The target is a bacterial protein of the thioredoxin family, and the sequence used here may be a single domain of it.

Target sequence: MKISIYGGGCKNCQTLYENTQRAVSELGIDCEIEKITDMEKIMEAGVMLTPAFAIDGEIKFSQKVPGADELKKIISQAS

The site consists of a short helical stretch and the loop that follows it. The binder is a helical minibinder of 82 residues.

Starting binder sequence: SLRRLKRLFVRVMRKLQEVLDGNDDALDDLISVTRELKKYFDEVVKKGEYKNDPEFIKLREFYIKLIKIAEEVIEEKIKANN

Predicted starting complex, target first:
């Protein structure tokens, strides 16, 4: 499982990254989390607005900063 | 090269995000850079240099969506200021 967080250095983007790290740690799963800050790569991924959150290349949401508890639900539902 | 086009996309995306985050000071910049992108994109299309380039085909798809969002946000913000 690979989580991608798209964001060009905004505060909300950093908060989403930190919440995701906490959620993965609390789930106790082996999950790669990557932070994508290059705006050209963000554009090439089809992401227009940041932050955006993807699991295995599928965008789950954008412009939201869910807390760790909500992220655990989203991550668990992605199988 | 498509570098200038991509730089204009990034500039629009940044200003669009600033306006959506509530930075109304960015609205004039968003209007200006969106107009610049549209002008340059039209020039690139007219030249036809990249018409069969797979990267350009993807950028054109992105352009259509990005411009639609940017113009809707601009229109909404202008109405809200009245």
């Amino acid at each position: 499982m690979k989580i991608s967080i798209y964001g060009g250095g905004c505060k909300n983007c950093q908060t989403l990254y930190e919440n995701t790290q906490r959620a993965v740690s609390e789930l106790g799963i082996d999950c790669e989390i990557e932070k994508i800050t290059d705006m050209e790569k963000i554009m090439e991924a089809g992401v227009m607005l940041t932050p955006a959150f993807a699991i295995d290349g599928e965008i789950k949401f954008s412009q939201k900063v869910p807390g760790a508890d909500e992220l655990k639900k989203i991550i668990s539902q992605a199988s | 090269s498509l570098r200038r086009l991509k730089r204009l996309f990034v500039r629009v995306m940044r200003k669009l995000q600033e306006v959506l985050d509530g930075n109304d000071d960015a609205l004039d910049d968003l209007i200006s850079v969106t107009r610049e992108l549209k002008k340059y994109f039209d020039e690139v299309v007219k030249k036809g240099e990249y018409k069969n380039d797979p990267e350009f085909i993807k950028l054109r798809e992105f352009y259509i969506k990005l411009i639609k969002i940017a113009e809707e946000v601009i229109e909404e913000k202008i109405k809200a200021n009245n």

All structures here are modeled, and every effect on binding is a computed estimate that has not been tested experimentally.

The target's helical stretch presents M39 and M43 alongside the acidic E40 and E44, and its loop continues through G46, V47, M48, L49 and T50. The starting binder meets this surface with helices 1 and 3. On helix 1, V10 and R14 lie against target M39, F9 against M43, and L16 and L20 against L49. Binder M13 reaches M39, M43 and M48, Q17 hydrogen bonds to the backbone of T50, and K6 forms salt bridges with E40 and E44. On helix 3, L59 meets target M43, F62 spans M43 and G46 through M48, and K65 and I69 touch M48.

Each mutant is compared with the parent sequence, meaning the best design at that point. Replacements are always in the binder.

Expected effect on affinity, K68A: none. Binder K68 sits on helix 3 and makes no lasting contact with the target, and neither does the alanine. The replacement removes a positive charge and most of a side chain, but apparently the interface relies on neither. The parent sequence keeps K68.

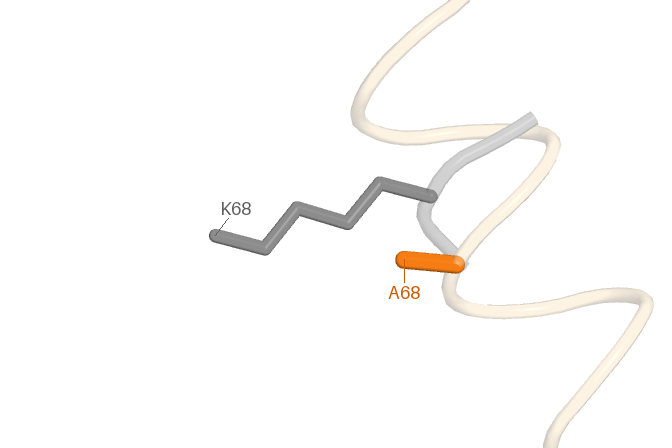
Close-up of K68A, with no target residue near enough to draw; in the close-ups, the old side chain is gray, the new one orange and target residues blue. Here and below, any dashes link polar atoms that lie close in one sampled model; the text goes by what most predictions agree on, which may be fewer bonds.

In the L16F mutant, the bond with the target is predicted to be weaker than in the parent sequence. L16, on helix 1, rests against target L49, and the phenylalanine does too. Elsewhere, binder Q17 gains a hydrogen bond to T50, but binder M13 loses touch with target M48 and binder L20 with target L49. The rigid ring probably takes up more room than this spot offers, keeping its own contact at the expense of its neighbors. L16 stays.

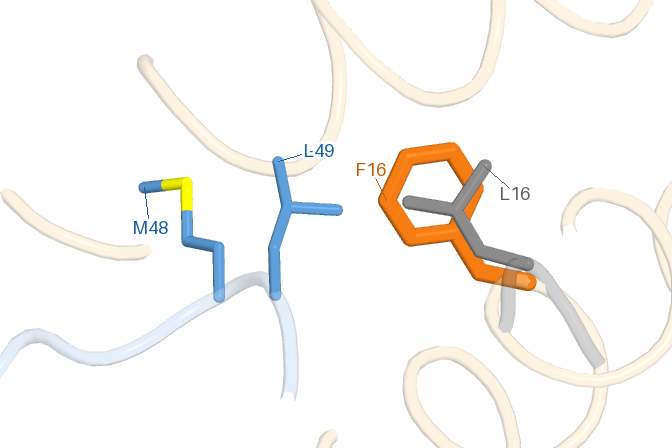
Close-up of L16F with target M48 and L49.

In the M13L mutant, computed recognition of the target is poorer than that of the parent sequence. Binder M13 lies on helix 1 in the middle of the interface, among target M39, M43 and M48. With leucine, the model finds no reliable placement for the binder, so the new contacts cannot be described. Leucine is similarly hydrophobic, but it is shorter and branched, and it may be unable to thread between the target's side chains as methionine does. The replacement is dropped.

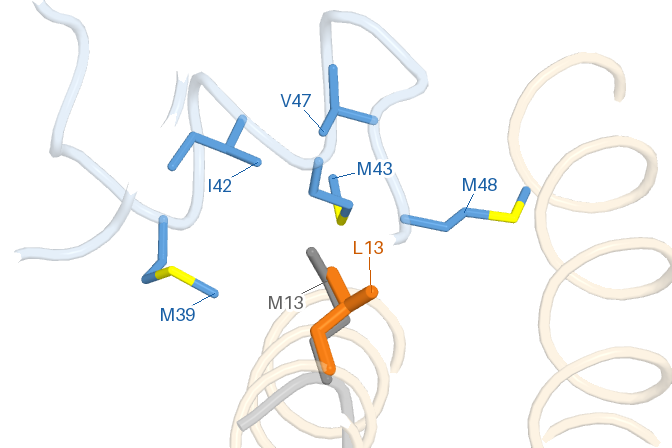
Close-up of M13L with target M39, I42, M43, V47 and M48.

According to the prediction, E18Q makes the binder no better or worse at holding the target. Position 18 is on helix 1, and neither the glutamate nor the glutamine engages the target consistently. Exchanging an acid for its amide removes the charge while preserving the shape, and that charge seems unimportant to the interface. E18 remains.

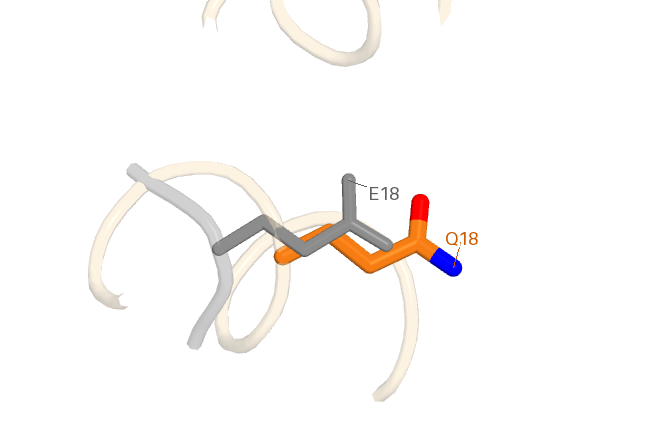
Close-up of E18Q, with no target residue near enough to draw.

I69L is evaluated next, and the computed verdict is a gain. On helix 3, the isoleucine touches target M48, whereas the leucine touches both M48 and L49. The two side chains are the same size, but leucine branches one carbon farther from the backbone. That shape likely lets it cover more of the target's hydrophobic loop, and leucine is also generally more comfortable in a helix. This mutant becomes the parent sequence.

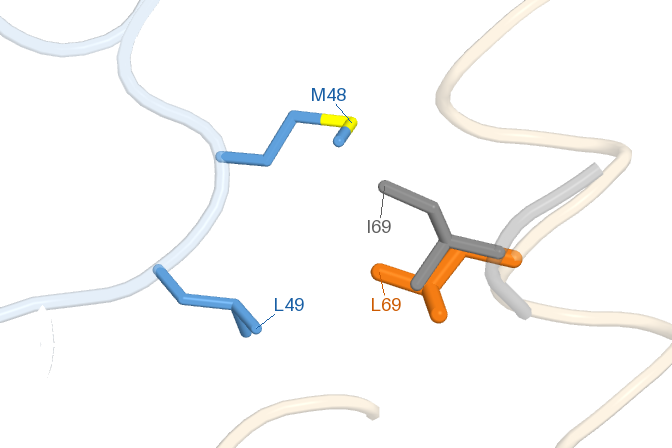
Close-up of I69L with target M48 and L49.

Predicted effect on affinity, L16M: essentially none. Methionine takes over the leucine's contact with target L49 from helix 1, and the surrounding contacts are unchanged. Unlike the phenylalanine tried here, it is slender and flexible, which may let it fit the available space without disturbing its neighbors. It offers no advantage, so the parent sequence keeps L16.

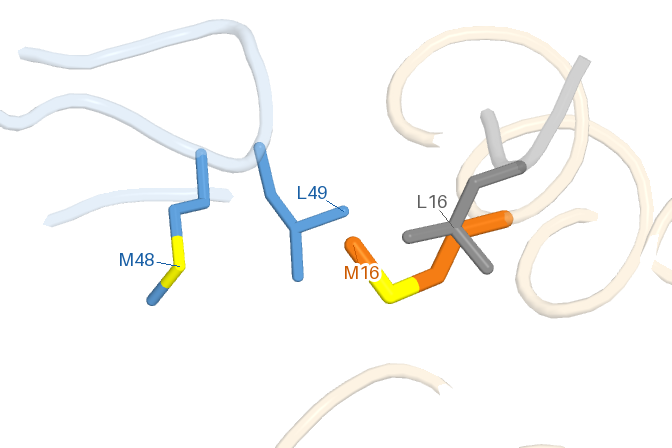
Close-up of L16M with target M48 and L49.

In the R14I mutant, the modeled bond with the target is about as strong as in the parent sequence. The long arginine on helix 1 lies against target M39, which the shorter isoleucine only grazes. Meanwhile binder K6 picks up a salt bridge with target E40, a pairing seen in the starting design but missing from the present parent sequence. The changes may offset each other, or both may matter little. R14 is retained.

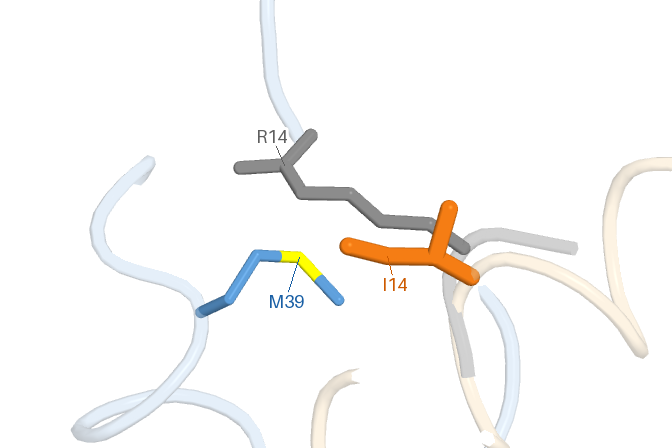
Close-up of R14I with target M39.

In the F9I mutant, recognition of the target is predicted to improve over the parent sequence. Position 9, on helix 1, contacts target M43 both before and after the replacement, so the contacts alone do not explain the gain. One possibility is that a compact aliphatic side chain fits beside this methionine more easily than a broad aromatic ring. The parent sequence now carries F9I together with I69L.

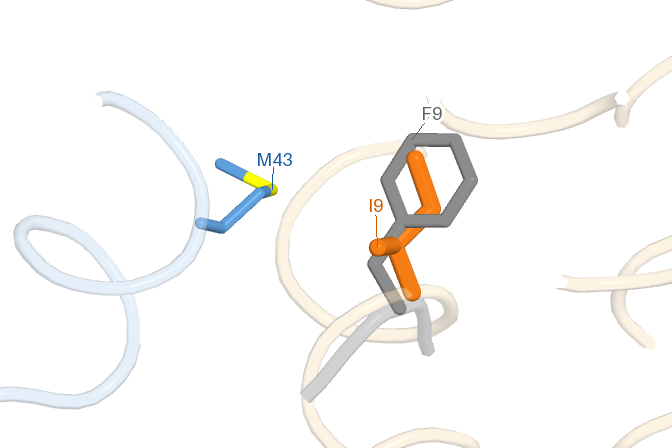
Close-up of F9I with target M43.

By the model's estimate, K65G leaves the binder's hold on the target about the same. The lysine on helix 3 leans on target M48, while glycine, having no side chain, keeps only a marginal contact. Binder F62 and L69 also cover M48, which may make the lysine's share dispensable. Glycine generally destabilizes helices, so a neutral result here is little reason to use it. K65 stays.

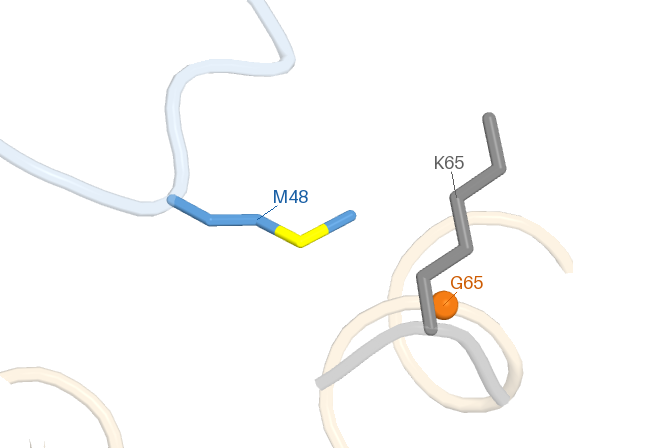
Close-up of K65G with target M48.

For I9Y, the computed verdict is a loss. Tyrosine on helix 1 still meets target M43, as the isoleucine does, and its hydroxyl gains no hydrogen bond to the target. Again the contact partner does not explain the difference. However, both phenylalanine and tyrosine fare worse than isoleucine, which suggests that an aromatic ring is too bulky or the wrong shape for this position. I9 is kept.

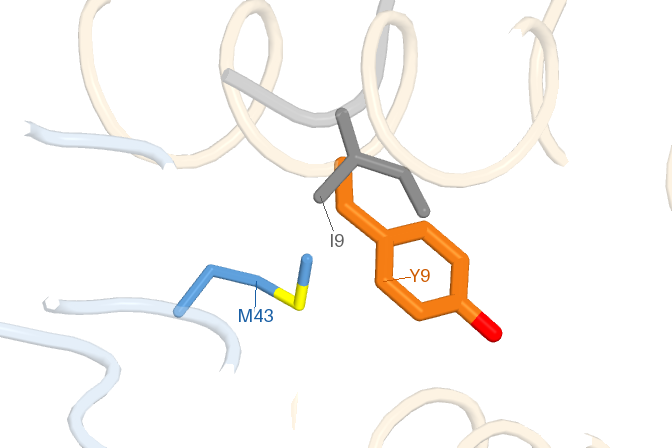
Close-up of I9Y with target M43.

Expected effect on affinity, R14I, now in a parent sequence containing I9: none. As before, the arginine's contact with target M39 dwindles to a light brush when isoleucine takes its place on helix 1. This time no salt bridge appears at binder K6, yet the outcome is the same. The simpler reading is that close contact from position 14 contributes little. R14 remains.

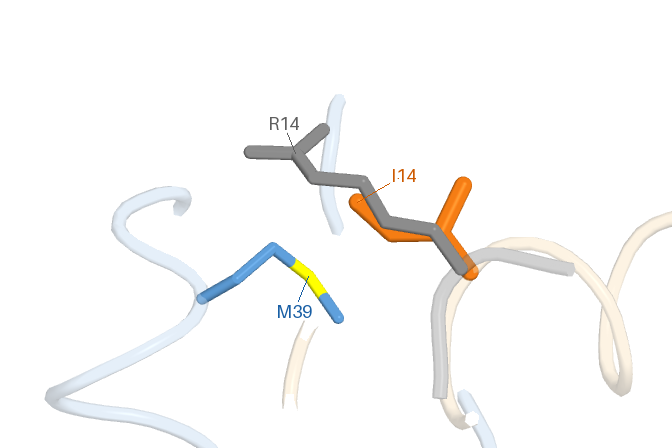
Close-up of R14I with target M39.

In the L20Y mutant, the bond with the target is predicted to be stronger than in the parent sequence. The leucine on helix 1 touches target L49. Tyrosine preserves that contact and extends to target Q63, in another loop. Position 20 lies at the edge of the interface, where there seems to be room for a ring that covers additional surface, and where a hydroxyl can plausibly stay exposed to water. L20Y joins I69L and F9I in the parent sequence.

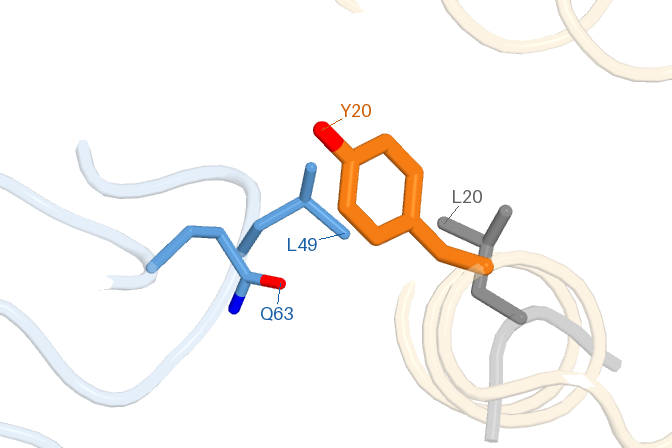
Close-up of L20Y with target L49 and Q63.

In the K15R mutant, modeled recognition of the target is on a par with that of the parent sequence. Although position 15 is flanked on helix 1 by interface residues, neither lysine nor arginine holds a contact with the target. Neighbors in a helix point in different directions, and this one apparently faces away from the site. The positive charge is also conserved. K15 stays.

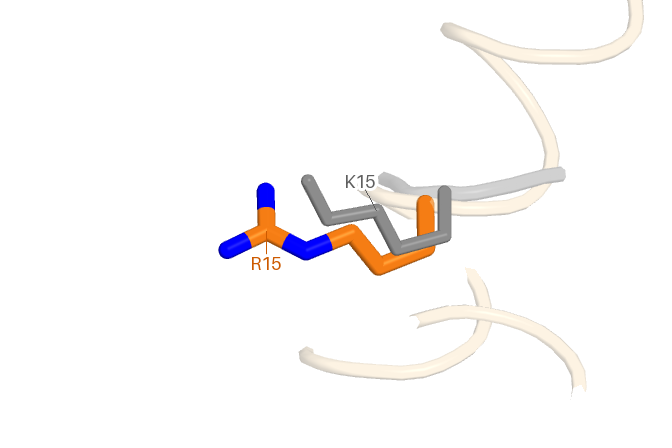
Close-up of K15R, with no target residue near enough to draw.

According to the prediction, K65G in the parent sequence containing Y20 makes the binder neither better nor worse at holding the target. Removing the lysine side chain from helix 3 once more leaves only a faint contact with target M48. The agreement between the two backgrounds supports the view that this contact is peripheral. K65 is again retained.

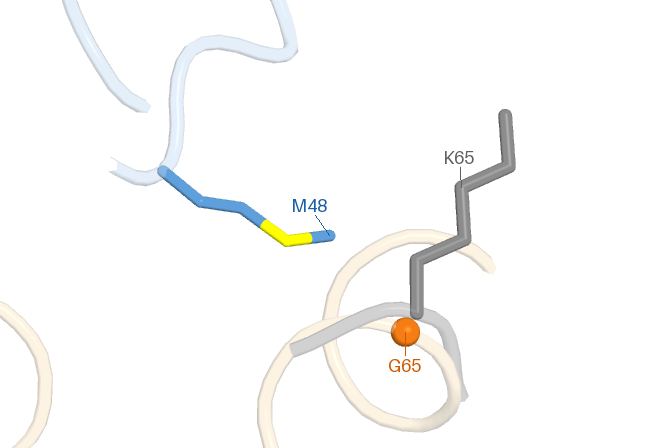
Close-up of K65G with target M48.

For V10I, the computed verdict is neutral. The valine on helix 1 contacts target M39. Isoleucine, one carbon larger, keeps M39 and also reaches E40, while binder K6 gains a salt bridge with E40. These additions bring no predicted benefit, perhaps because a hydrocarbon gains little from touching an acidic residue and an exposed salt bridge must compete with water. The parent sequence keeps V10.

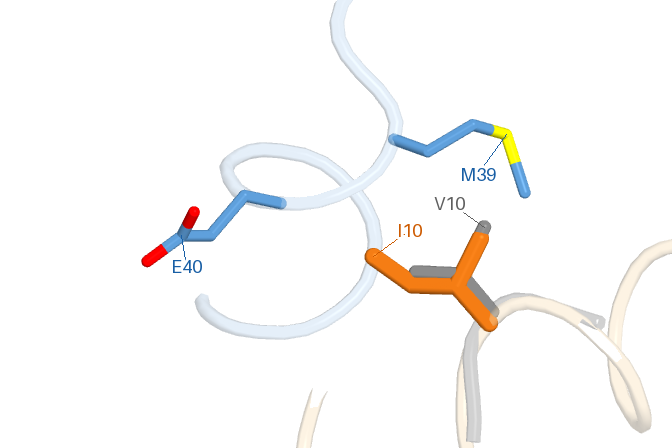
Close-up of V10I with target M39 and E40.

Predicted effect on affinity, L66I: none to speak of. In the present parent sequence, L66 on helix 3 sits against target M48, and isoleucine does the same. At position 69 the choice between these isomers changes the reach to target L49, whereas here it changes no partner. Either shape seems to supply adequate hydrophobic cover. L66 remains.

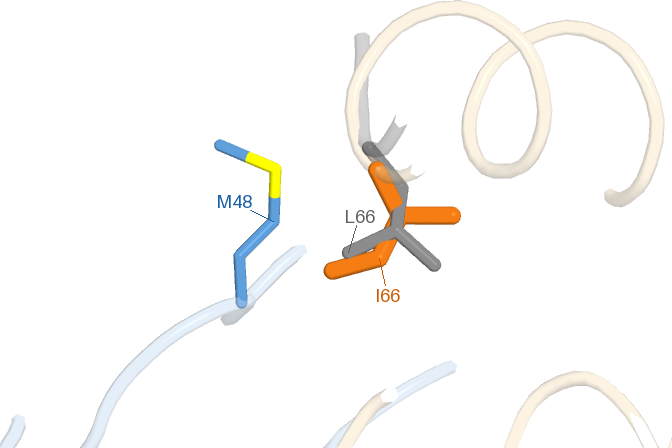
Close-up of L66I with target M48.

In the M13Y mutant, the bond with the target is predicted to be far weaker than in the parent sequence. At this stage binder M13 reaches from helix 1 to target M39 and M43. With tyrosine, the model cannot settle on a trustworthy arrangement of the complex, so any explanation is tentative. A rigid ring with a polar tip probably cannot be accommodated in the hydrophobic center of the interface, although the same residue suits the edge at position 20. M13 is kept.

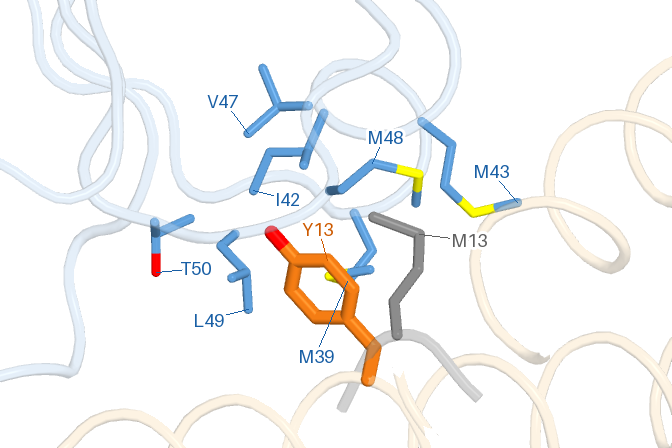
Close-up of M13Y with target M39, I42, M43, V47, M48, L49 and T50.

In the L16W mutant, computed recognition of the target is much poorer than that of the parent sequence. Tryptophan on helix 1 maintains the leucine's contact with target L49. However, binder Y20 loses L49 and binder L66 loses target M48, and a new hydrogen bond from Y20 to target Q63 does not make up for the change. This resembles L16F, with a larger ring and a larger penalty. The likely cause is crowding that pushes neighboring side chains off the target's loop. L16 stays.

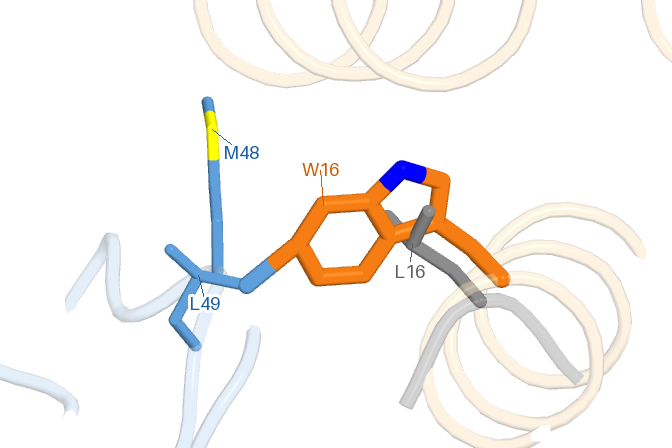
Close-up of L16W with target M48 and L49.

According to the prediction, M13I makes the binder far worse at holding the target. Isoleucine on helix 1 still touches target M39 and M43, and binder K6 even gains a salt bridge with E40, so the contacts do not account for the loss. Taken with the leucine and tyrosine mutants, the result suggests that this position needs methionine's long, unbranched, flexible chain, and that hydrophobicity alone is insufficient. The replacement is dropped.

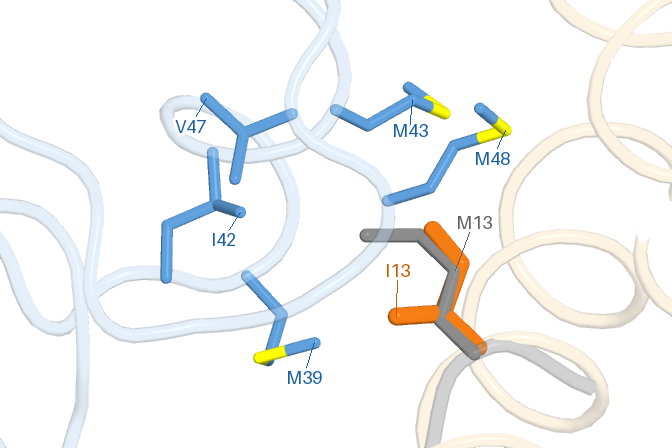
Close-up of M13I with target M39, I42, M43, V47 and M48.

The best design overall carries F9I, L20Y and I69L. It is predicted to bind far better than the starting design, and its interface is modeled with confidence.

Final binder sequence: SLRRLKRLIVRVMRKLQEVYDGNDDALDDLISVTRELKKYFDEVVKKGEYKNDPEFIKLREFYIKLIKLAEEVIEEKIKANN

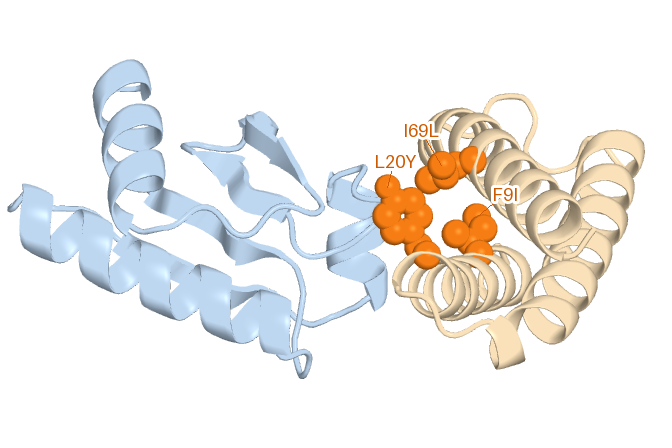
The whole final complex, with the target pale blue, the binder pale orange and the side chains that differ from the start shown as orange spheres.

For this target, the predictions favor a closely fitted hydrophobic surface over its M39, M43, M48 and L49. On binder helix 1, they favor methionine at the central position 13, a compact isoleucine at 9 against M43, and leucine or methionine at 16 against L49. At the edge, tyrosine at 20 is preferred to leucine and bridges target L49 and Q63. On helix 3, leucine at 69 is preferred to isoleucine and covers both M48 and L49.

Valine or isoleucine serves at binder positions 10 and, among the branched aliphatics, leucine or isoleucine serves at 66. Binder F62, which spans target M43 and the start of the loop, L59 beside M43, and Q17, which hydrogen bonds to T50, all persist in the final model, though no mutant tests them. The replacements tried at 14, 15, 18, 65 and 68 make little predicted difference, and a salt bridge to target E40 never coincides with an improvement. The predictions argue against aromatic rings at 9 and 16, against branched or aromatic substitutes for M13, and against trading hydrophobic contact on the target's loop for an extra hydrogen bond.